The starting design was a nanobody against ParE, a plasmid stabilization protein from Sphingomonas. No experimental measurements entered this work: all structures and binding effects were computational predictions.

Target: MARLRISRLAGGDLDEIRVVGEERFGPAATLRHLGSLGRAFDLLRDQPLAGQARPEYGEGIRSITRRPHRILYRLVHGEVEIVRVIHAARDARLDLTDDE

Starting nanobody: QVQLQESGGGTVQPGGSLKLSCSAAPELFRRIYAHGWFRQAPGQEREFVAGIKSLGDRTYYADSVKGRFTISRDNAMNAVYLQMNSVKAEDTAVYYCAAQTWSYDVDDPEDYDYWGQGTQVTVSS

Numbering is sequential along each chain, without an antibody scheme, and mutations always name nanobody residues. CDR3 residues 101 to 103 formed backbone hydrogen bonds with ParE's strand from Leu4 to Ile6. Tyr33 in CDR1 and Leu55 in CDR2 covered a hydrophobic patch that included ParE's Ile6, Leu14, Leu34 and Phe41. Nearby, the nanobody's Lys53 and Arg58 formed salt bridges with target Asp42, and its Asp105 with target Arg45.

## Step 1: Gly56Leu

Gly56 in CDR2 grazed ParE's Leu31, Leu34 and Gly35. Given Gly56Leu, the variant was expected to fall short of the starting design in binding. It could not be placed reliably, perhaps because a side chain crowded the helix.

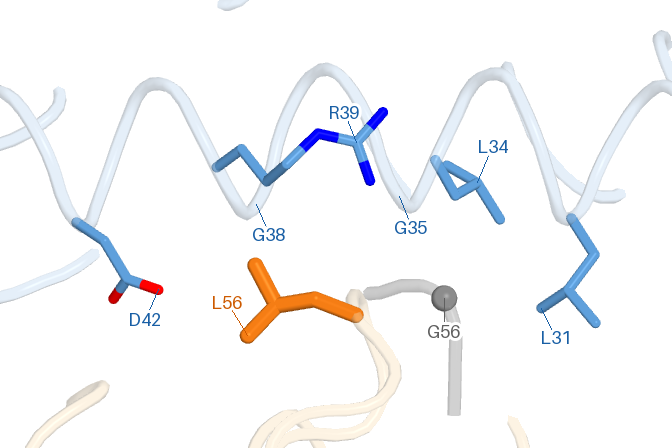
Gly56Leu near target Leu31, Leu34 and Gly35, with the old side chain gray, the new one orange and target residues blue. Dashes in these pictures mark polar contacts in a single prediction; the text goes by what most predictions agree on, which may be fewer bonds.

## Step 2: Tyr104Gly

Tyr104 in CDR3 rested against ParE's Phe41, Asp42 and Arg45. Predicted binding after Tyr104Gly was stronger, and this became the working design. The glycine backbone hydrogen-bonded to target Arg45, and neighboring Ser103 settled against target Leu4. Removing the ring may have let the loop sit closer.

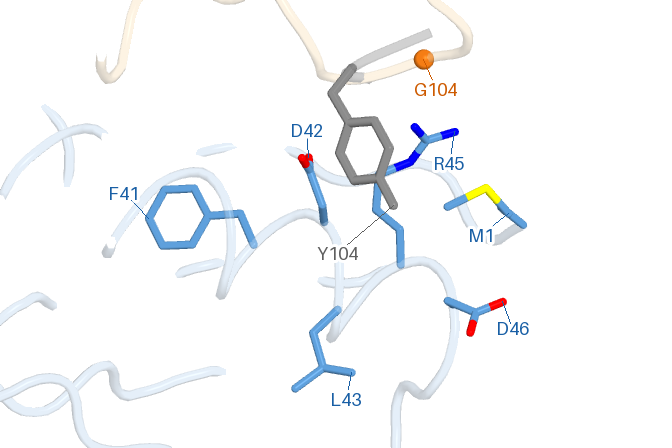
Tyr104Gly near target Phe41, Asp42 and Arg45.

## Step 3: Lys53Asn/Ser103Thr

Lys53 paired with ParE's Asp42, while Ser103 lay along its Leu4. With both mutated, the model showed much looser binding. Thr103 added hydrogen bonds to target Leu4 and Arg45, but Asn53 had no lasting contact and the nanobody shifted. The lost salt bridge or the added methyl group could have been responsible.

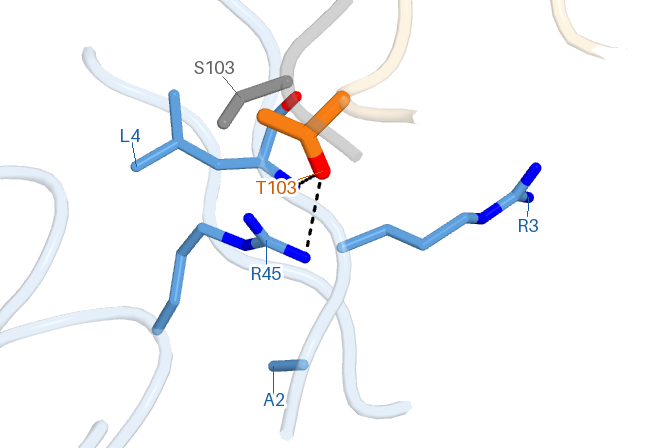
Ser103Thr near target Leu4 and Arg45.

## Step 4: Tyr33Gly/Gly104Arg

Tyr33 touched ParE's Ile6 and hydrogen-bonded to its Asp42; the Gly104 backbone bonded to its Arg45. Given these mutations, binding was expected to fall far short of the working design's. No dependable pose emerged. The pair plausibly uncovered hydrophobic surface while bringing a bulky positive group toward target Arg45.

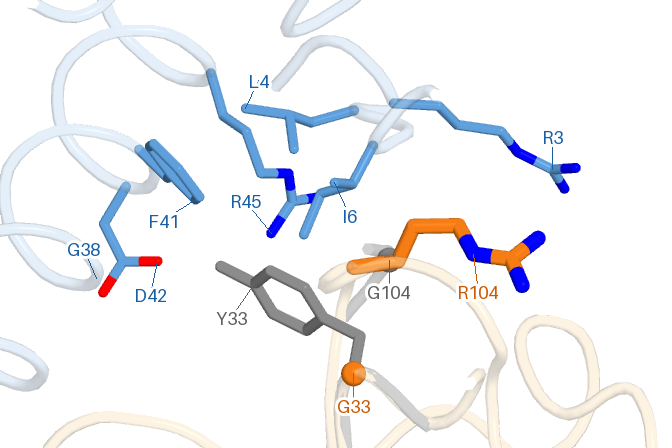
Tyr33Gly/Gly104Arg, overlaid on the earlier pose, near target Ile6, Asp42 and Arg45.

## Step 5: Tyr33Leu/Trp102Met

Tyr33 still met ParE's Ile6 and Asp42, and Trp102 lay across its Arg3 and Arg5. Computed binding after the pair was stronger, and both mutations were kept. Leu33 contacted target Leu4 and Ile6, while Met102 reached target Arg3, Leu4, Arg5 and Glu79. Smaller, more flexible side chains may have fitted the strand better, even though Gly104 and Asp105 lost their bonds to target Arg45.

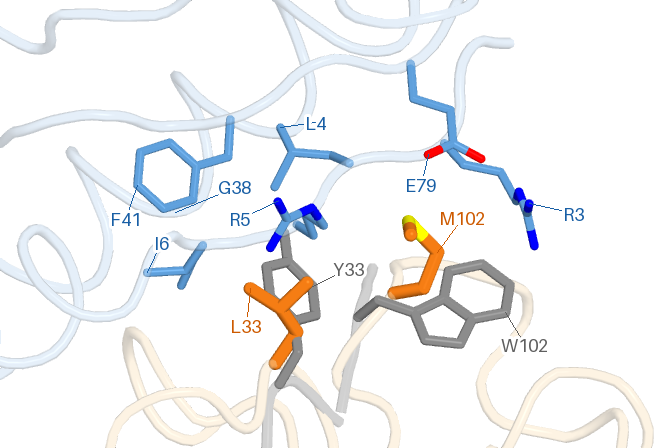
Tyr33Leu/Trp102Met near target Leu4, Arg5, Ile6 and Glu79.

## Step 6: Ser54Trp/Leu55Val

The Ser54 backbone hydrogen-bonded to ParE's Arg18, and Leu55 sat against its Leu34, Gly38 and Phe41. Introducing the pair gave much looser predicted binding. Trp54 met target Leu14 and Val55 stayed on the patch, but the Arg18 bond disappeared and the nanobody's Arg30 left target Gly11 and Asp15. The large indole may have displaced its neighbors.

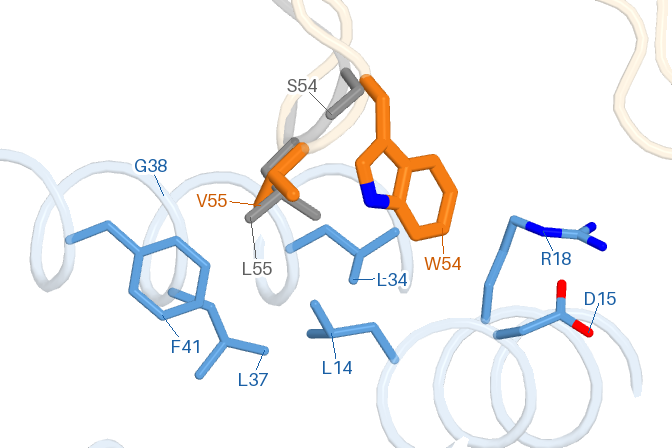
Ser54Trp/Leu55Val near target Leu14, Arg18 and Phe41.

## Step 7: Glu110Lys

Glu110 in CDR3 had no persistent contact with ParE. Given Glu110Lys, the variant was expected to surpass the working design in binding, and it was carried forward. Lys110 also stayed clear of the target, so the contacts did not explain the gain.

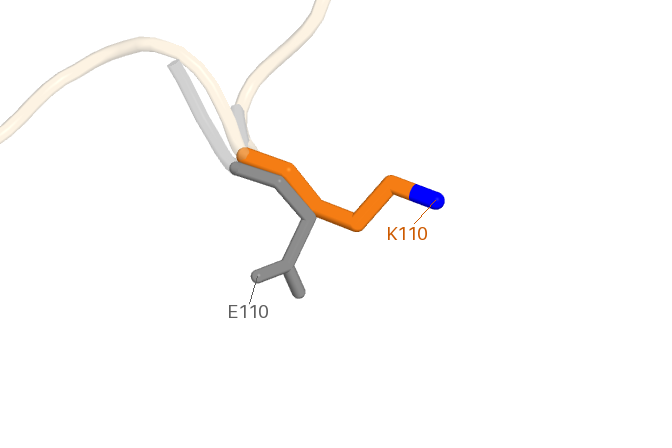
Glu110Lys, with no target residue close enough to draw.

## Step 8: Ser103Ile

Ser103 nestled against ParE's Leu4 and Arg45, hydrogen-bonding to both. Modelled binding after Ser103Ile was far weaker, with no trustworthy pose. Isoleucine lacks the hydroxyl and adds branched bulk, which probably suited this close, polar contact poorly.

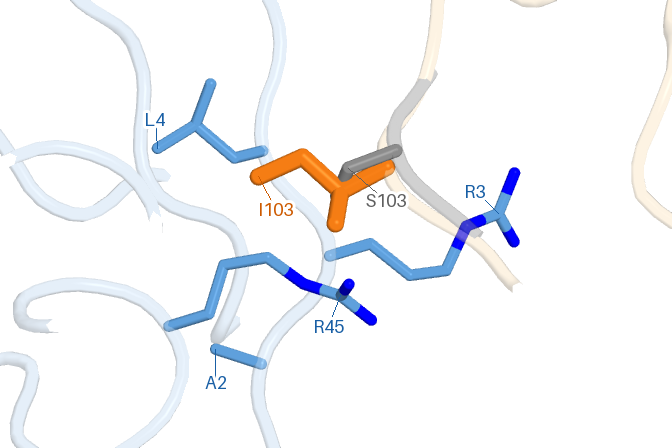
Ser103Ile, overlaid on the earlier pose, near target Leu4 and Arg45.

## Step 9: Lys53Ser/Leu55Gln

Lys53 now only brushed ParE's Asp42, while Leu55 contacted its Leu14, Leu34, Gly38 and Phe41. With both replaced, the prediction was much looser binding, and the placement became uncertain. A polar amide on the hydrophobic patch was a likely cause, although Ser53 could have contributed.

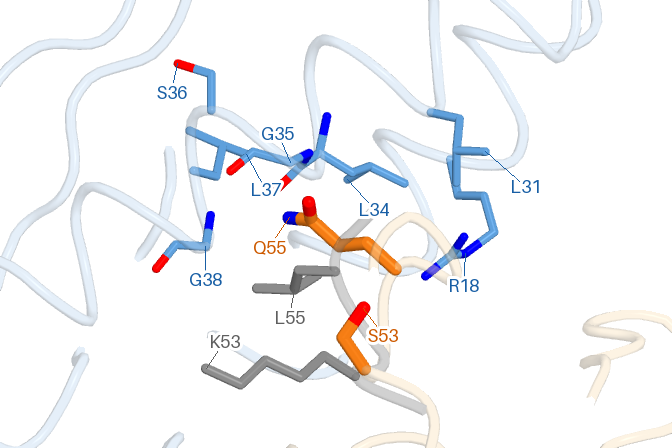
Lys53Ser/Leu55Gln, overlaid on the earlier pose, near target Leu34 and Gly38.

## Step 10: Met102Tyr/Ser103Asn

Met102 spanned ParE's Arg3, Leu4, Arg5 and Glu79; Ser103 bonded to its Leu4 and Arg45. Given this pair, binding was expected to fall below the working design's. Tyr102 kept only the arginines. Asn103 gained a hydrogen bond to target Asp42 but lacked serine's side-chain bond to the Leu4 backbone, and Leu33 also lost target Leu4. New salt bridges from Arg58 and Asp105 apparently did not make up for the looser hold on the strand.

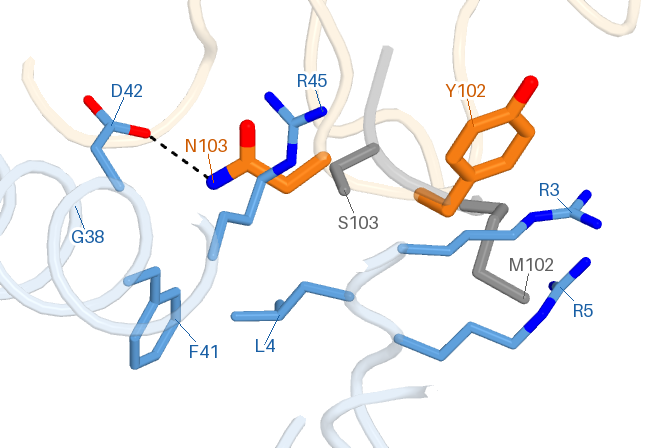
Met102Tyr/Ser103Asn near target Leu4, Asp42 and Arg45.

## Step 11: Ala34Ser/Leu55Phe

Ala34 in CDR1 made no lasting target contact, and Leu55 covered ParE's Leu14, Leu34, Gly38 and Phe41. Predicted binding after the pair was stronger, and both entered the working design. Ser34 remained off the interface. Phe55 contacted target Ile6, Leu14, Leu34 and Phe41, and the nanobody's Arg31 also reached Ile6. The ring probably filled the patch more fully, though it was not tested apart from Ser34.

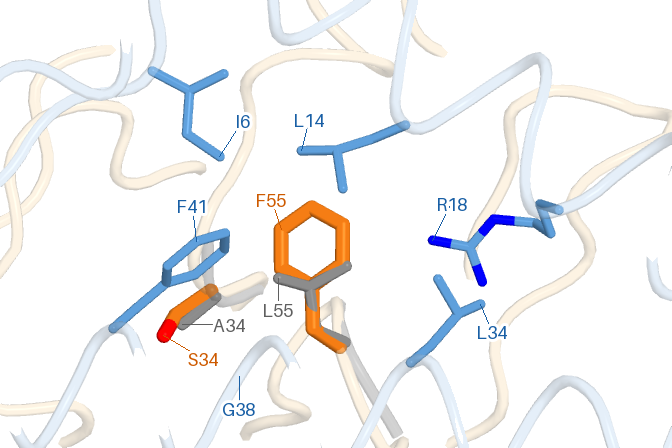
Ala34Ser/Leu55Phe near target Ile6, Leu14, Leu34 and Phe41.

## Step 12: Met102His

Met102 again lay across ParE's Arg3, Leu4, Arg5 and Glu79. Introducing histidine loosened the computed binding. His102 retained the arginine contacts and hydrogen-bonded to target Glu79, but lost Leu4, while the nanobody's Arg31 approached the like-charged target Arg5. A polar ring may have suited this surface less well than methionine's nonpolar chain.

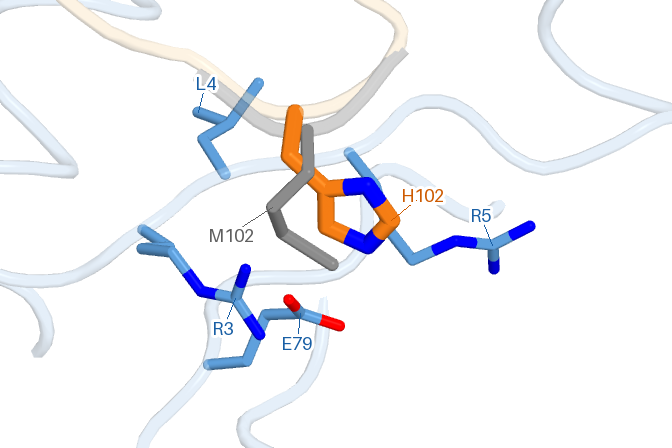
Met102His near target Arg3, Leu4, Arg5 and Glu79.

## Step 13: Phe55His

Phe55 sat among ParE's Ile6, Leu14, Leu34 and Phe41. Given Phe55His, the variant was expected to trail the working design by a wide margin in binding. It found no reliable placement, suggesting that the patch needed hydrophobicity rather than just a ring.

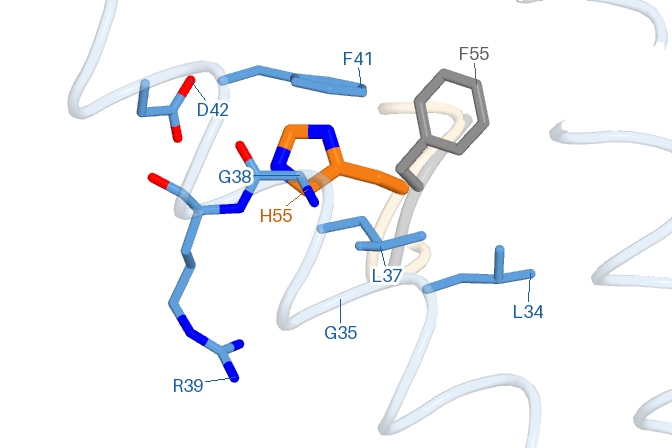
Phe55His, overlaid on the earlier pose, near target Leu34 and Phe41.

## Step 14: Thr101Leu/Met102Tyr

Thr101 skimmed ParE's Leu4, Arg5 and Ile6, beside Met102 on the same strand. Modelled binding after the pair was about the same, so the working design stood. Leu101 remained peripheral, Tyr102 met only target Arg3 and Arg5, and the nanobody's Arg31 gained a hydrogen bond to the target Ile6 backbone. Tyrosine's acceptance here hinted that Asn103 had been the costlier mutation in step 10, although the backgrounds differed.

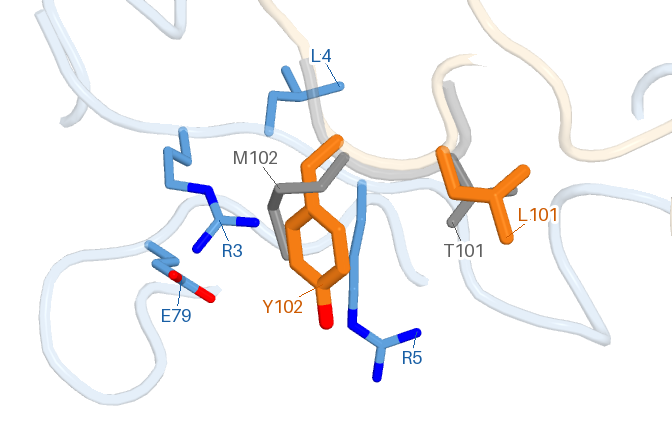
Thr101Leu/Met102Tyr near target Arg3, Leu4 and Arg5.

## Step 15: Ser54Asp/Gly104Ala

Ser54 bonded through its backbone to ParE's Arg18, and Gly104 lightly touched its Arg45. With both mutated, the model showed far looser binding. The new residues kept those contacts, but Ser103 lost its side-chain hydrogen bond to target Leu4. Alanine may have disturbed a loop shape that favored glycine, though Asp54 could not be excluded.

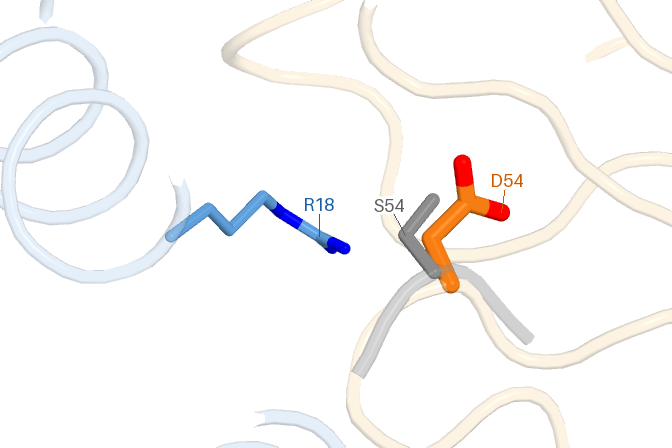
Ser54Asp beside target Arg18.

## Step 16: Gly56Ser/Gly104Ser

Gly56 skirted ParE's Leu31, Leu34 and Gly35, and Gly104 its Arg45. Given these serines, binding was expected to fall far below the working design's. Ser56 lost contact, while Ser104 remained marginal. The nanobody's Ser54 released target Arg18, and its Arg31 left target Ile6 and Ser7. Either loop may have needed a backbone conformation that comes easily only to glycine.

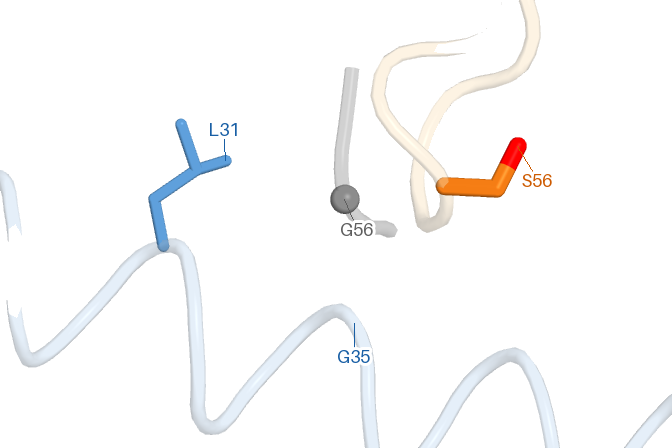
Gly56Ser near target Leu31 and Gly35.

## Step 17: Arg30Phe/Met102Val

Arg30 in CDR1 touched ParE's Gly11 and formed a salt bridge with its Asp15; Met102 still spanned the strand. Predicted binding after the pair was essentially unchanged, and neither mutation was kept. Phe30 spread over target Gly11, Leu14, Asp15 and Arg18, while Val102 met only target Arg3 and Arg5. Broader packing may have offset the lost salt bridge and shorter reach.

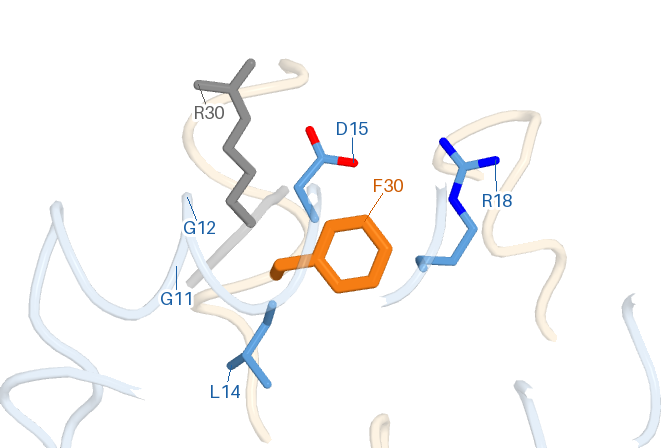
Arg30Phe near target Gly11, Leu14, Asp15 and Arg18.

## The resulting design

The best design came from step 11 and carried Tyr33Leu, Ala34Ser, Leu55Phe, Trp102Met, Tyr104Gly and Glu110Lys. Its interface was modelled with confidence, and its predicted binding was far stronger than at the start.

Final nanobody: QVQLQESGGGTVQPGGSLKLSCSAAPELFRRILSHGWFRQAPGQEREFVAGIKSFGDRTYYADSVKGRFTISRDNAMNAVYLQMNSVKAEDTAVYYCAAQTMSGDVDDPKDYDYWGQGTQVTVSS

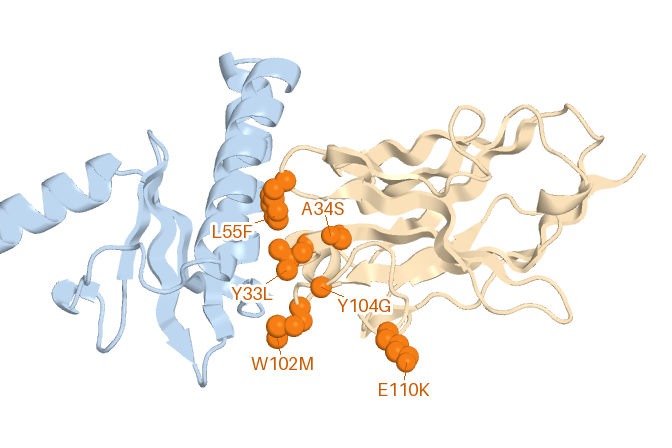
The final complex, with the target pale blue, the nanobody pale orange and side chains that differ from the start as orange spheres.

The predictions favored hydrophobic cover for the patch between ParE's strand and helices: phenylalanine at nanobody position 55 against target Ile6, Leu14, Leu34 and Phe41, and leucine at 33 against target Leu4 and Ile6. Along the strand, they favored serine at 103, small and able to hydrogen-bond to target Leu4 and Arg45. Methionine suited 102, although tyrosine and valine were tolerated alongside other mutations. At the rim, the nanobody's Arg30 paired with target Asp15, and its Ser54 backbone bonded to target Arg18.

The predictions argued against polar side chains at 55, histidine at 102 and added bulk at 103. They also favored keeping serine at 54 and glycine at 56 and 104, though much of that evidence came from paired mutations. Close fit appeared to matter more than salt bridges to target Asp42 and Arg45, which the best design did without.